The binder covers the edge of a β-sheet, the face of a neighbouring helix and a loop near the N-terminus of a GyrI-like small molecule binding domain-containing protein from Bacillota. It is a nanobody (VHH) of 120 residues. All structures here are computed, and each substitution's effect is inferred from them rather than measured.

Target sequence: MPSDWEEKKIPASTWAVFESVGAMPDAIPKTWDRIFSEWFPSTGYEHADGPELEVYSTKGDTSSEDYRCEVWIPIVKK

Starting nanobody: QVKLQQSGGGLVQPGGSLRLSCAASESVFNIIGIGWYRQAPGNQRELVATILNGWVKIYADSVKGRFTISRDNAKNTVYLQMNNLEPGDTAVYYCNLEQEIGPDDSEDYWGQGTQVTVSS

Backbone model:
Amino acid sequence: MPSDWEEKKIPASTWAVFESVGAMPDAIPKTWDRIFSEWFPSTGYEHADGPELEVYSTKGDTSSEDYRCEVWIPIVKK
Amino acid sequence: QVKLQQSGGGLVQPGGSLRLSCAASESVFNIIGIGWYRQAPGNQRELVATILNGWVKIYADSVKGRFTISRDNAKNTVYLQMNNLEPGDTAVYYCNLEQEIGPDDSEDYWGQGTQVTVSS
Repeated sequence: MPSDWEEKKIPASTWAVFESVGAMPDAIPKTWDRIFSEWFPSTGYEHADGPELEVYSTKGDTSSEDYRCEVWIPIVKK
Repeated sequence: QVKLQQSGGGLVQPGGSLRLSCAASESVFNIIGIGWYRQAPGNQRELVATILNGWVKIYADSVKGRFTISRDNAKNTVYLQMNNLEPGDTAVYYCNLEQEIGPDDSEDYWGQGTQVTVSS
């Protein structure tokens, strides 16, 4: 194995993108709960400086159980 | 042993699009991450995009909004849709699958690499 295969670089600016699925308004808070109660505690990443983003589709029915949107969180490796 | 077969890549003009594919030879359990790294000459392999723990997508800021990672579980295949390509995206792109093999222990599998060149 080449020695350069032993390192993987995480860029200084990195984003975690979490998909929220379900009808609004309830889907977003459930997604936030999962992010902070499940993902951050179980991962080697932490919240970086900077704002979180919620990215909503202008297409689709927000009352649908299939409605999808995204939560974007800036992250850094612990 | 899992083999990762990459396809896609090539030469494209700035502003163009490419789609990379990476097919695993079999289903893999306990995947920590599956996605893409890239390496330009003189640099370390750096993260482009990966899917962590089956549901979280991670993107380098440099590709945010231009690249989209996706997975087809039925085909054991991960895709990277690359739009609005720039000369700075020129690199060898490697598929990576990181598998958990014990507490605080993991194993990396790498595809063979595919060259992406963005030049007029």

Numbering is sequential along each chain and follows no antibody scheme. Initially, the nanobody's CDR2 runs along the target strand carrying Trp15 and Val17, while its framework and CDR3 surround target Lys8. Each variant is made from the working design, the best so far, and compared with it.

## Variant 1: Asn53Leu/Asn96Trp

Asn53 in CDR2 only grazes target Trp39, and Asn96 in CDR3 hydrogen-bonds to target Lys8. The pair is a large predicted loss for binding, and no reliable pose emerges. Crowding a polar site with tryptophan may be responsible, but the two effects cannot be separated.

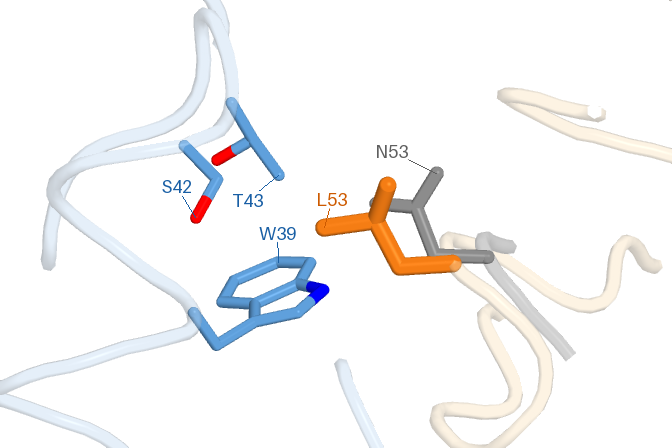
Asn53Leu near target Trp39, Ser42 and Thr43, with the old side chain gray, the new one orange and target residues blue. Only one of the repeated predictions is pictured each time, with dashes for its possible hydrogen bonds; the discussion ignores those that don't recur across predictions.

## Variant 2: Trp55Gln/Val56Met

Both CDR2 residues lie against target Phe18 and Trp39, and Trp55 also reaches target Arg34. In terms of predicted binding, this is a long step backward. The binder cannot be placed with confidence. Losing the broad indole ring on an aromatic patch is a plausible cause, though methionine may also fit poorly.

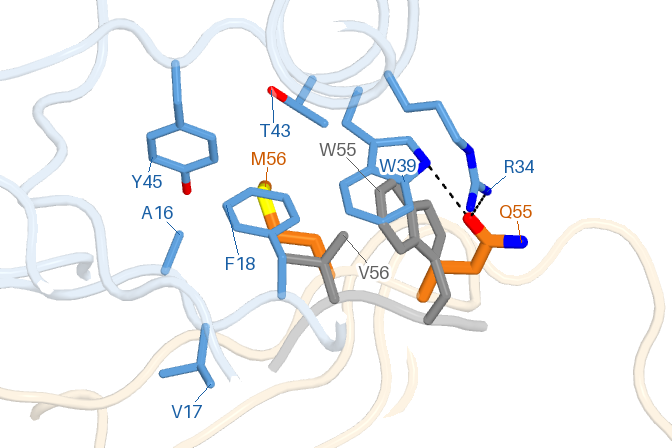
Trp55Gln/Val56Met with nearby target residues, including Phe18, Arg34 and Trp39.

## Variant 3: Phe29Ser

Phe29 in CDR1 has no lasting contact with the target. The prediction for Phe29Ser: essentially no change in binding. Serine makes no steady contact either, consistent with a position outside the interface. The starting sequence remains the working design.

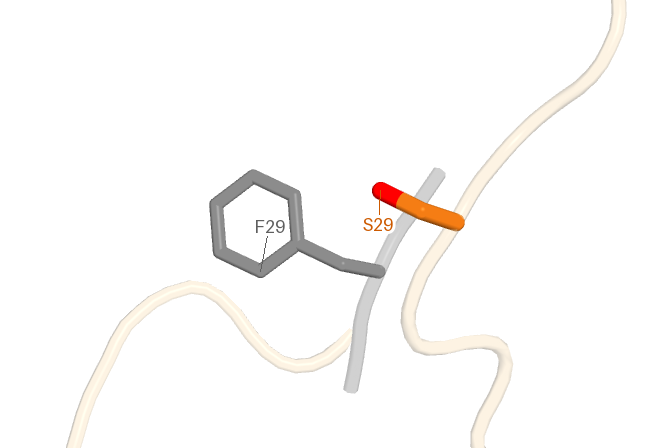
Phe29Ser, with no target residue close enough to draw.

## Variant 4: Glu107Tyr

Glu107 in CDR3 has no regular partner on the target. The computed call on Glu107Tyr is favorable, and it enters the working design. Tyrosine rests against target Met1, and framework Glu46 and Leu47 gain contact with target Pro11. The ring probably offers methionine a nonpolar surface that glutamate cannot.

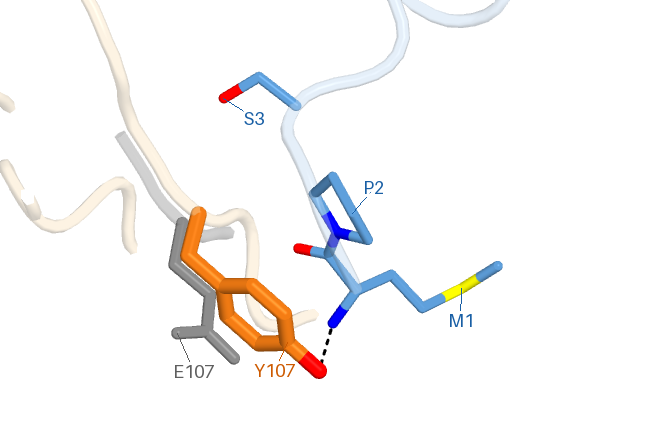
Glu107Tyr beside target Met1, Pro2 and Ser3.

## Variant 5: Lys57Phe

Lys57 in CDR2 forms a backbone hydrogen bond with target Val17. With phenylalanine, modelled target engagement is reduced. The backbone bond survives, but the ring finds no partner and binder Glu46 loses contact with target Pro11. Exposing a hydrophobic group without burying it may be the cost.

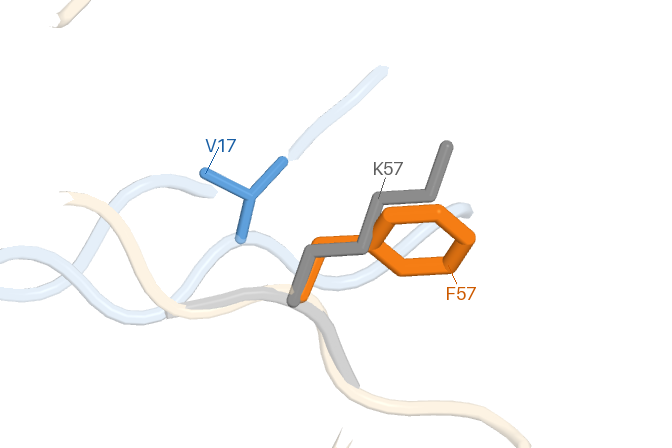
Lys57Phe next to target Val17.

## Variant 6: Ile58Leu

Ile58 in CDR2 sits among target Ala16, Trp39 and Ile75. Ile58Leu is a predicted gain for binding and is carried forward. Leucine keeps Ala16 and Ile75 but trades Trp39 for target Tyr45. The two side chains are equal in size, so moving the branch one carbon outward likely suits the pocket's shape.

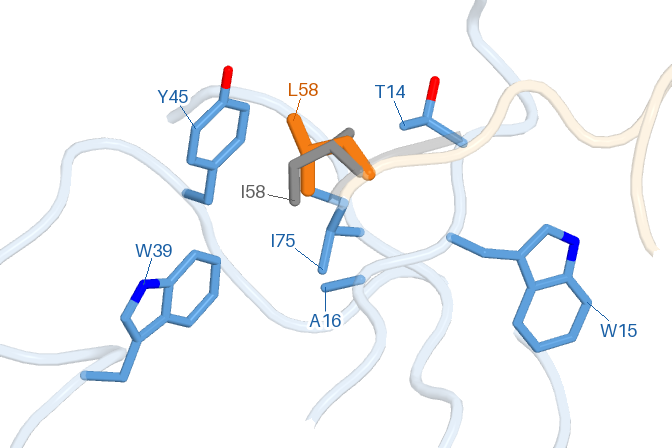
Ile58Leu among target residues including Ala16, Trp39, Tyr45 and Ile75.

## Variant 7: Asp108Ile

Asp108 in CDR3 forms a salt bridge with target Lys8. For expected binding, Asp108Ile is a step back from the working design. Isoleucine holds no steady contact, and the loss of a countercharge for the lysine is the likely reason.

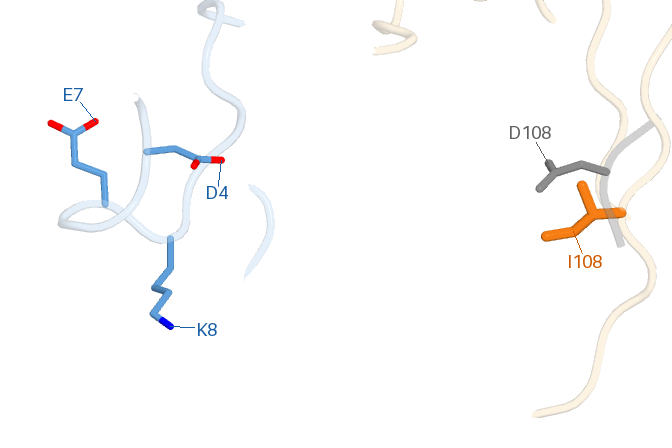
Asp108Ile near target Asp4, Glu7 and Lys8.

## Variant 8: Phe29Asp/Ile101Leu

Neither Phe29 in CDR1 nor Ile101 in CDR3 touches the target consistently. Together the substitutions give a better predicted binder, and both join the working design. The new residues make no steady contacts either, so the gain is unexplained and cannot be assigned to one of them.

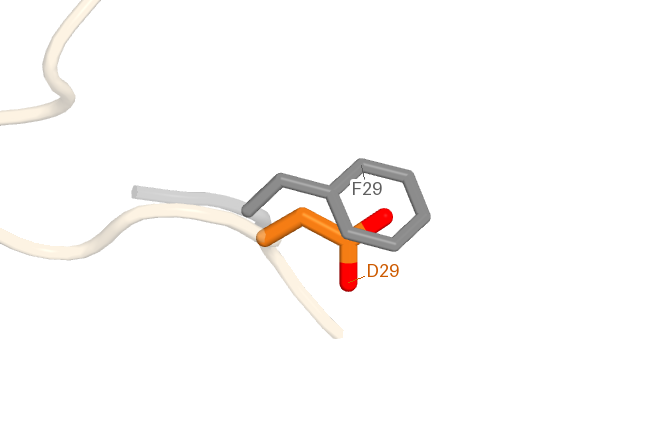
Phe29Asp, with no target residue near enough to be shown.

## Variant 9: Tyr59Pro

Tyr59 in CDR2 pairs its backbone with target Trp15 and lays its ring against target Val17 and Trp72. The computed verdict on Tyr59Pro is strongly unfavorable, with no dependable pose. Proline lacks both the aromatic ring and a backbone NH, so it probably disrupts packing and strand pairing together.

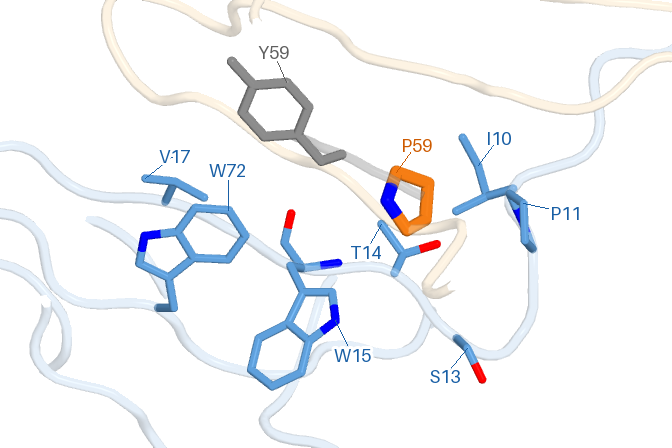
Tyr59Pro laid onto the earlier design's pose, near target residues including Trp15, Val17 and Trp72.

## Variant 10: Leu58Phe

Leu58 contacts target Ala16, Tyr45 and Ile75. With phenylalanine here, predicted target engagement falls sharply, and the placement of the binder becomes uncertain. A rigid ring may be too bulky for the pocket.

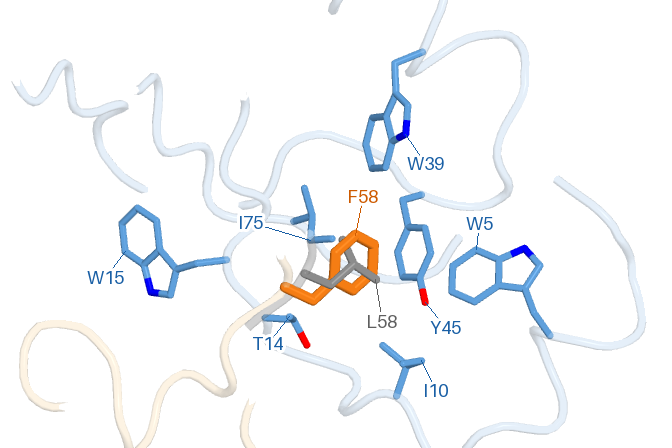
Leu58Phe among target residues including Trp39, Tyr45 and Ile75.

## Variant 11: Lys57Arg

Lys57 meets target Val17 through its backbone. Lys57Arg is a loss for modelled binding. That hydrogen bond persists, and binder Trp55 picks up a contact with target Trp39. Keeping the positive charge is apparently not enough, and the contacts do not explain the decline.

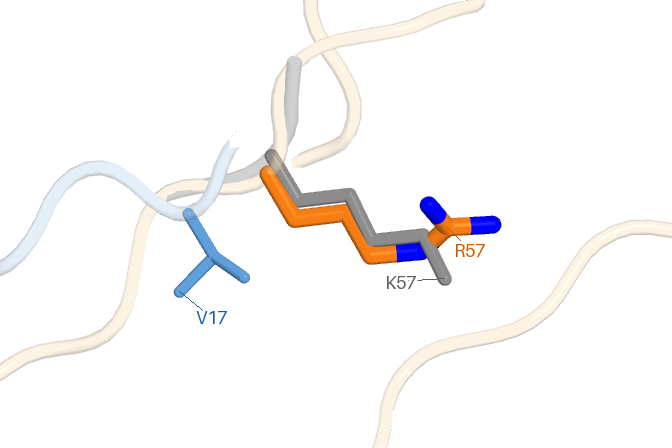
Lys57Arg next to target Val17.

## Variant 12: Leu58Tyr

Leu58 occupies the hollow lined by target Ala16, Tyr45 and Ile75. In predicted binding, Leu58Tyr falls far behind the working design and yields no trustworthy pose. As with phenylalanine, bulk is the likely problem, with a hydroxyl to bury as well.

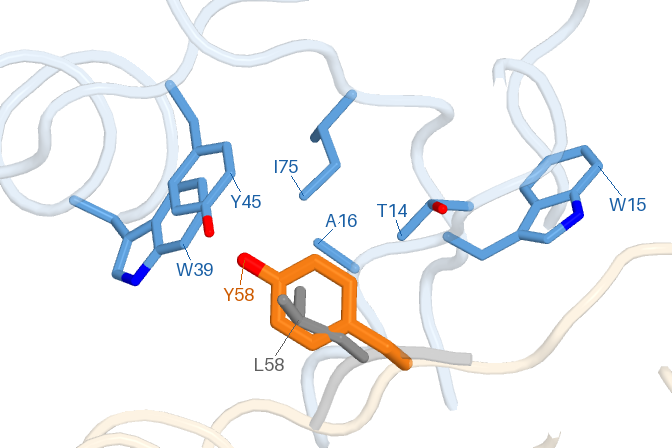
Leu58Tyr among target residues including Ala16, Trp39, Tyr45 and Ile75.

## Variant 13: Leu58Ile

This substitution restores the original residue where Leu58 touches target Ala16, Tyr45 and Ile75. The prediction: a much worse binder. Isoleucine again contacts target Trp39 instead of Tyr45, and binder Trp55 also gains Trp39. The result supports a preference for leucine's shape, now with Asp29 and Leu101 present in the binder.

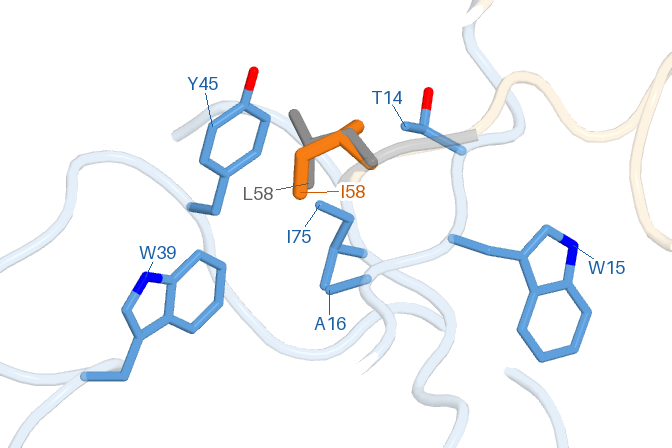
Leu58Ile with surrounding target residues, including Ala16, Trp39, Tyr45 and Ile75.

## Variant 14: Lys57Val

Lys57 contributes its main-chain hydrogen bond to target Val17. The computed call on Lys57Val is unfavorable. The bond remains, and valine generally suits β-strands. Aromatic, basic and small branched replacements all trail lysine, for reasons the contacts leave open.

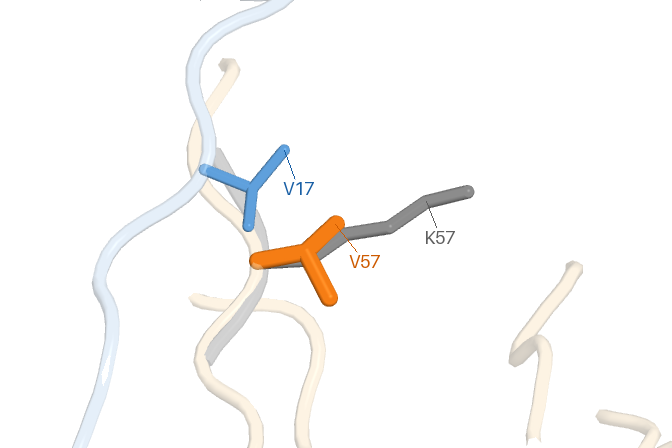
Lys57Val next to target Val17.

## Variant 15: Tyr59Asn

Tyr59 bonds to the backbone of target Trp15 and packs against target Val17 and Trp72. With asparagine, expected target engagement is greatly reduced. The backbone bond stays and binder Trp55 gains target Trp39, but both ring contacts disappear. This suggests that strand pairing alone is insufficient here.

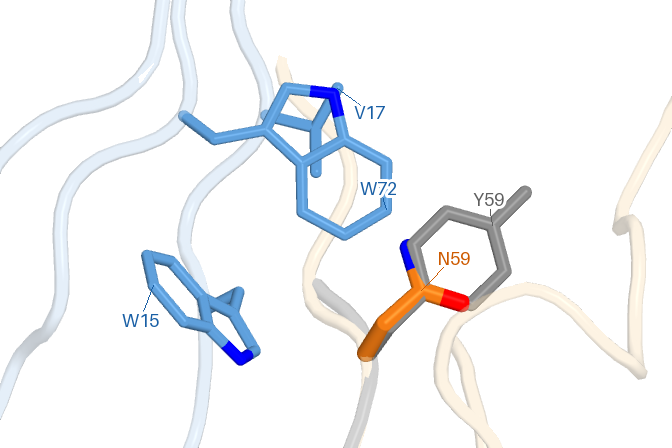
Tyr59Asn near target Trp15, Val17 and Trp72.

## Variant 16: Val56Phe/Lys57Phe

Val56 nestles against target Phe18 and Trp39, while Lys57 pairs with the backbone of target Val17. The double substitution is a large predicted loss for binding and leaves no credible pose. Lys57Phe alone cost less in an earlier working design, so crowding by Phe56 may add to the damage.

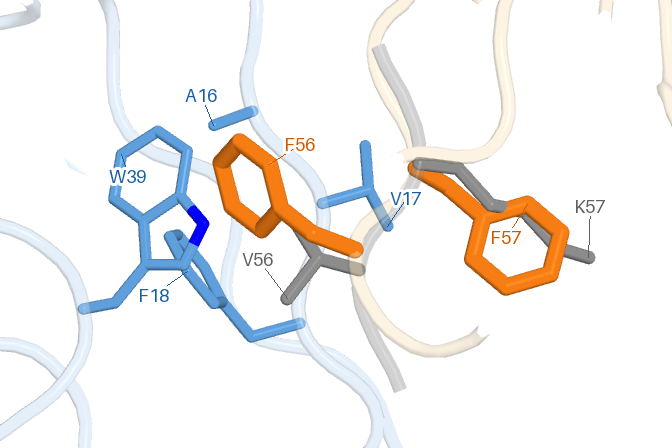
Val56Phe/Lys57Phe laid onto the earlier design's pose, near target Ala16, Val17, Phe18 and Trp39.

## The final design

The best design overall is variant 8, which carries Phe29Asp/Ile58Leu/Ile101Leu/Glu107Tyr. It is predicted to bind far better than the starting nanobody, with moderate confidence in the modelled interface.

Final sequence: QVKLQQSGGGLVQPGGSLRLSCAASESVDNIIGIGWYRQAPGNQRELVATILNGWVKLYADSVKGRFTISRDNAKNTVYLQMNNLEPGDTAVYYCNLEQELGPDDSYDYWGQGTQVTVSS

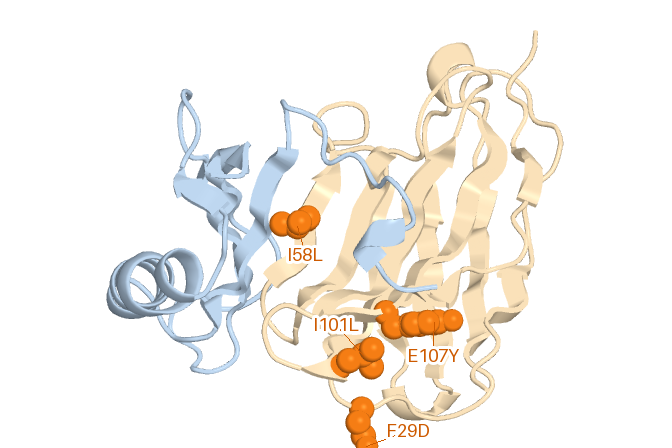
The final complex, with the target pale blue, the binder pale orange and the side chains that differ from the start as orange spheres.

## What the target wants

The predictions favor a CDR2 strand paired with target Trp15 and Val17 and supported by closely fitting side chains. Binder position 58 prefers leucine against target Ala16, Tyr45 and Ile75, and position 59 prefers tyrosine against target Val17 and Trp72. Lysine does best of the residues tried at 57. Binder Trp55 and Val56 cover target Phe18 and the adjacent helix and appear worth keeping, although both were changed only in double substitutions.

Around target Lys8, the predictions favor polar and acidic partners: binder Asn96, Glu98 and Asp108, of which only Asp108 was tested alone. Tyrosine at binder position 107 extends the interface onto the target's N-terminus, while position 29 tolerates a small polar residue.

The choices predicted to weaken binding, and so to avoid, are aromatics or isoleucine at binder position 58, proline or asparagine at 59, phenylalanine, arginine or valine at 57, and a hydrophobic residue in place of the charge at 108.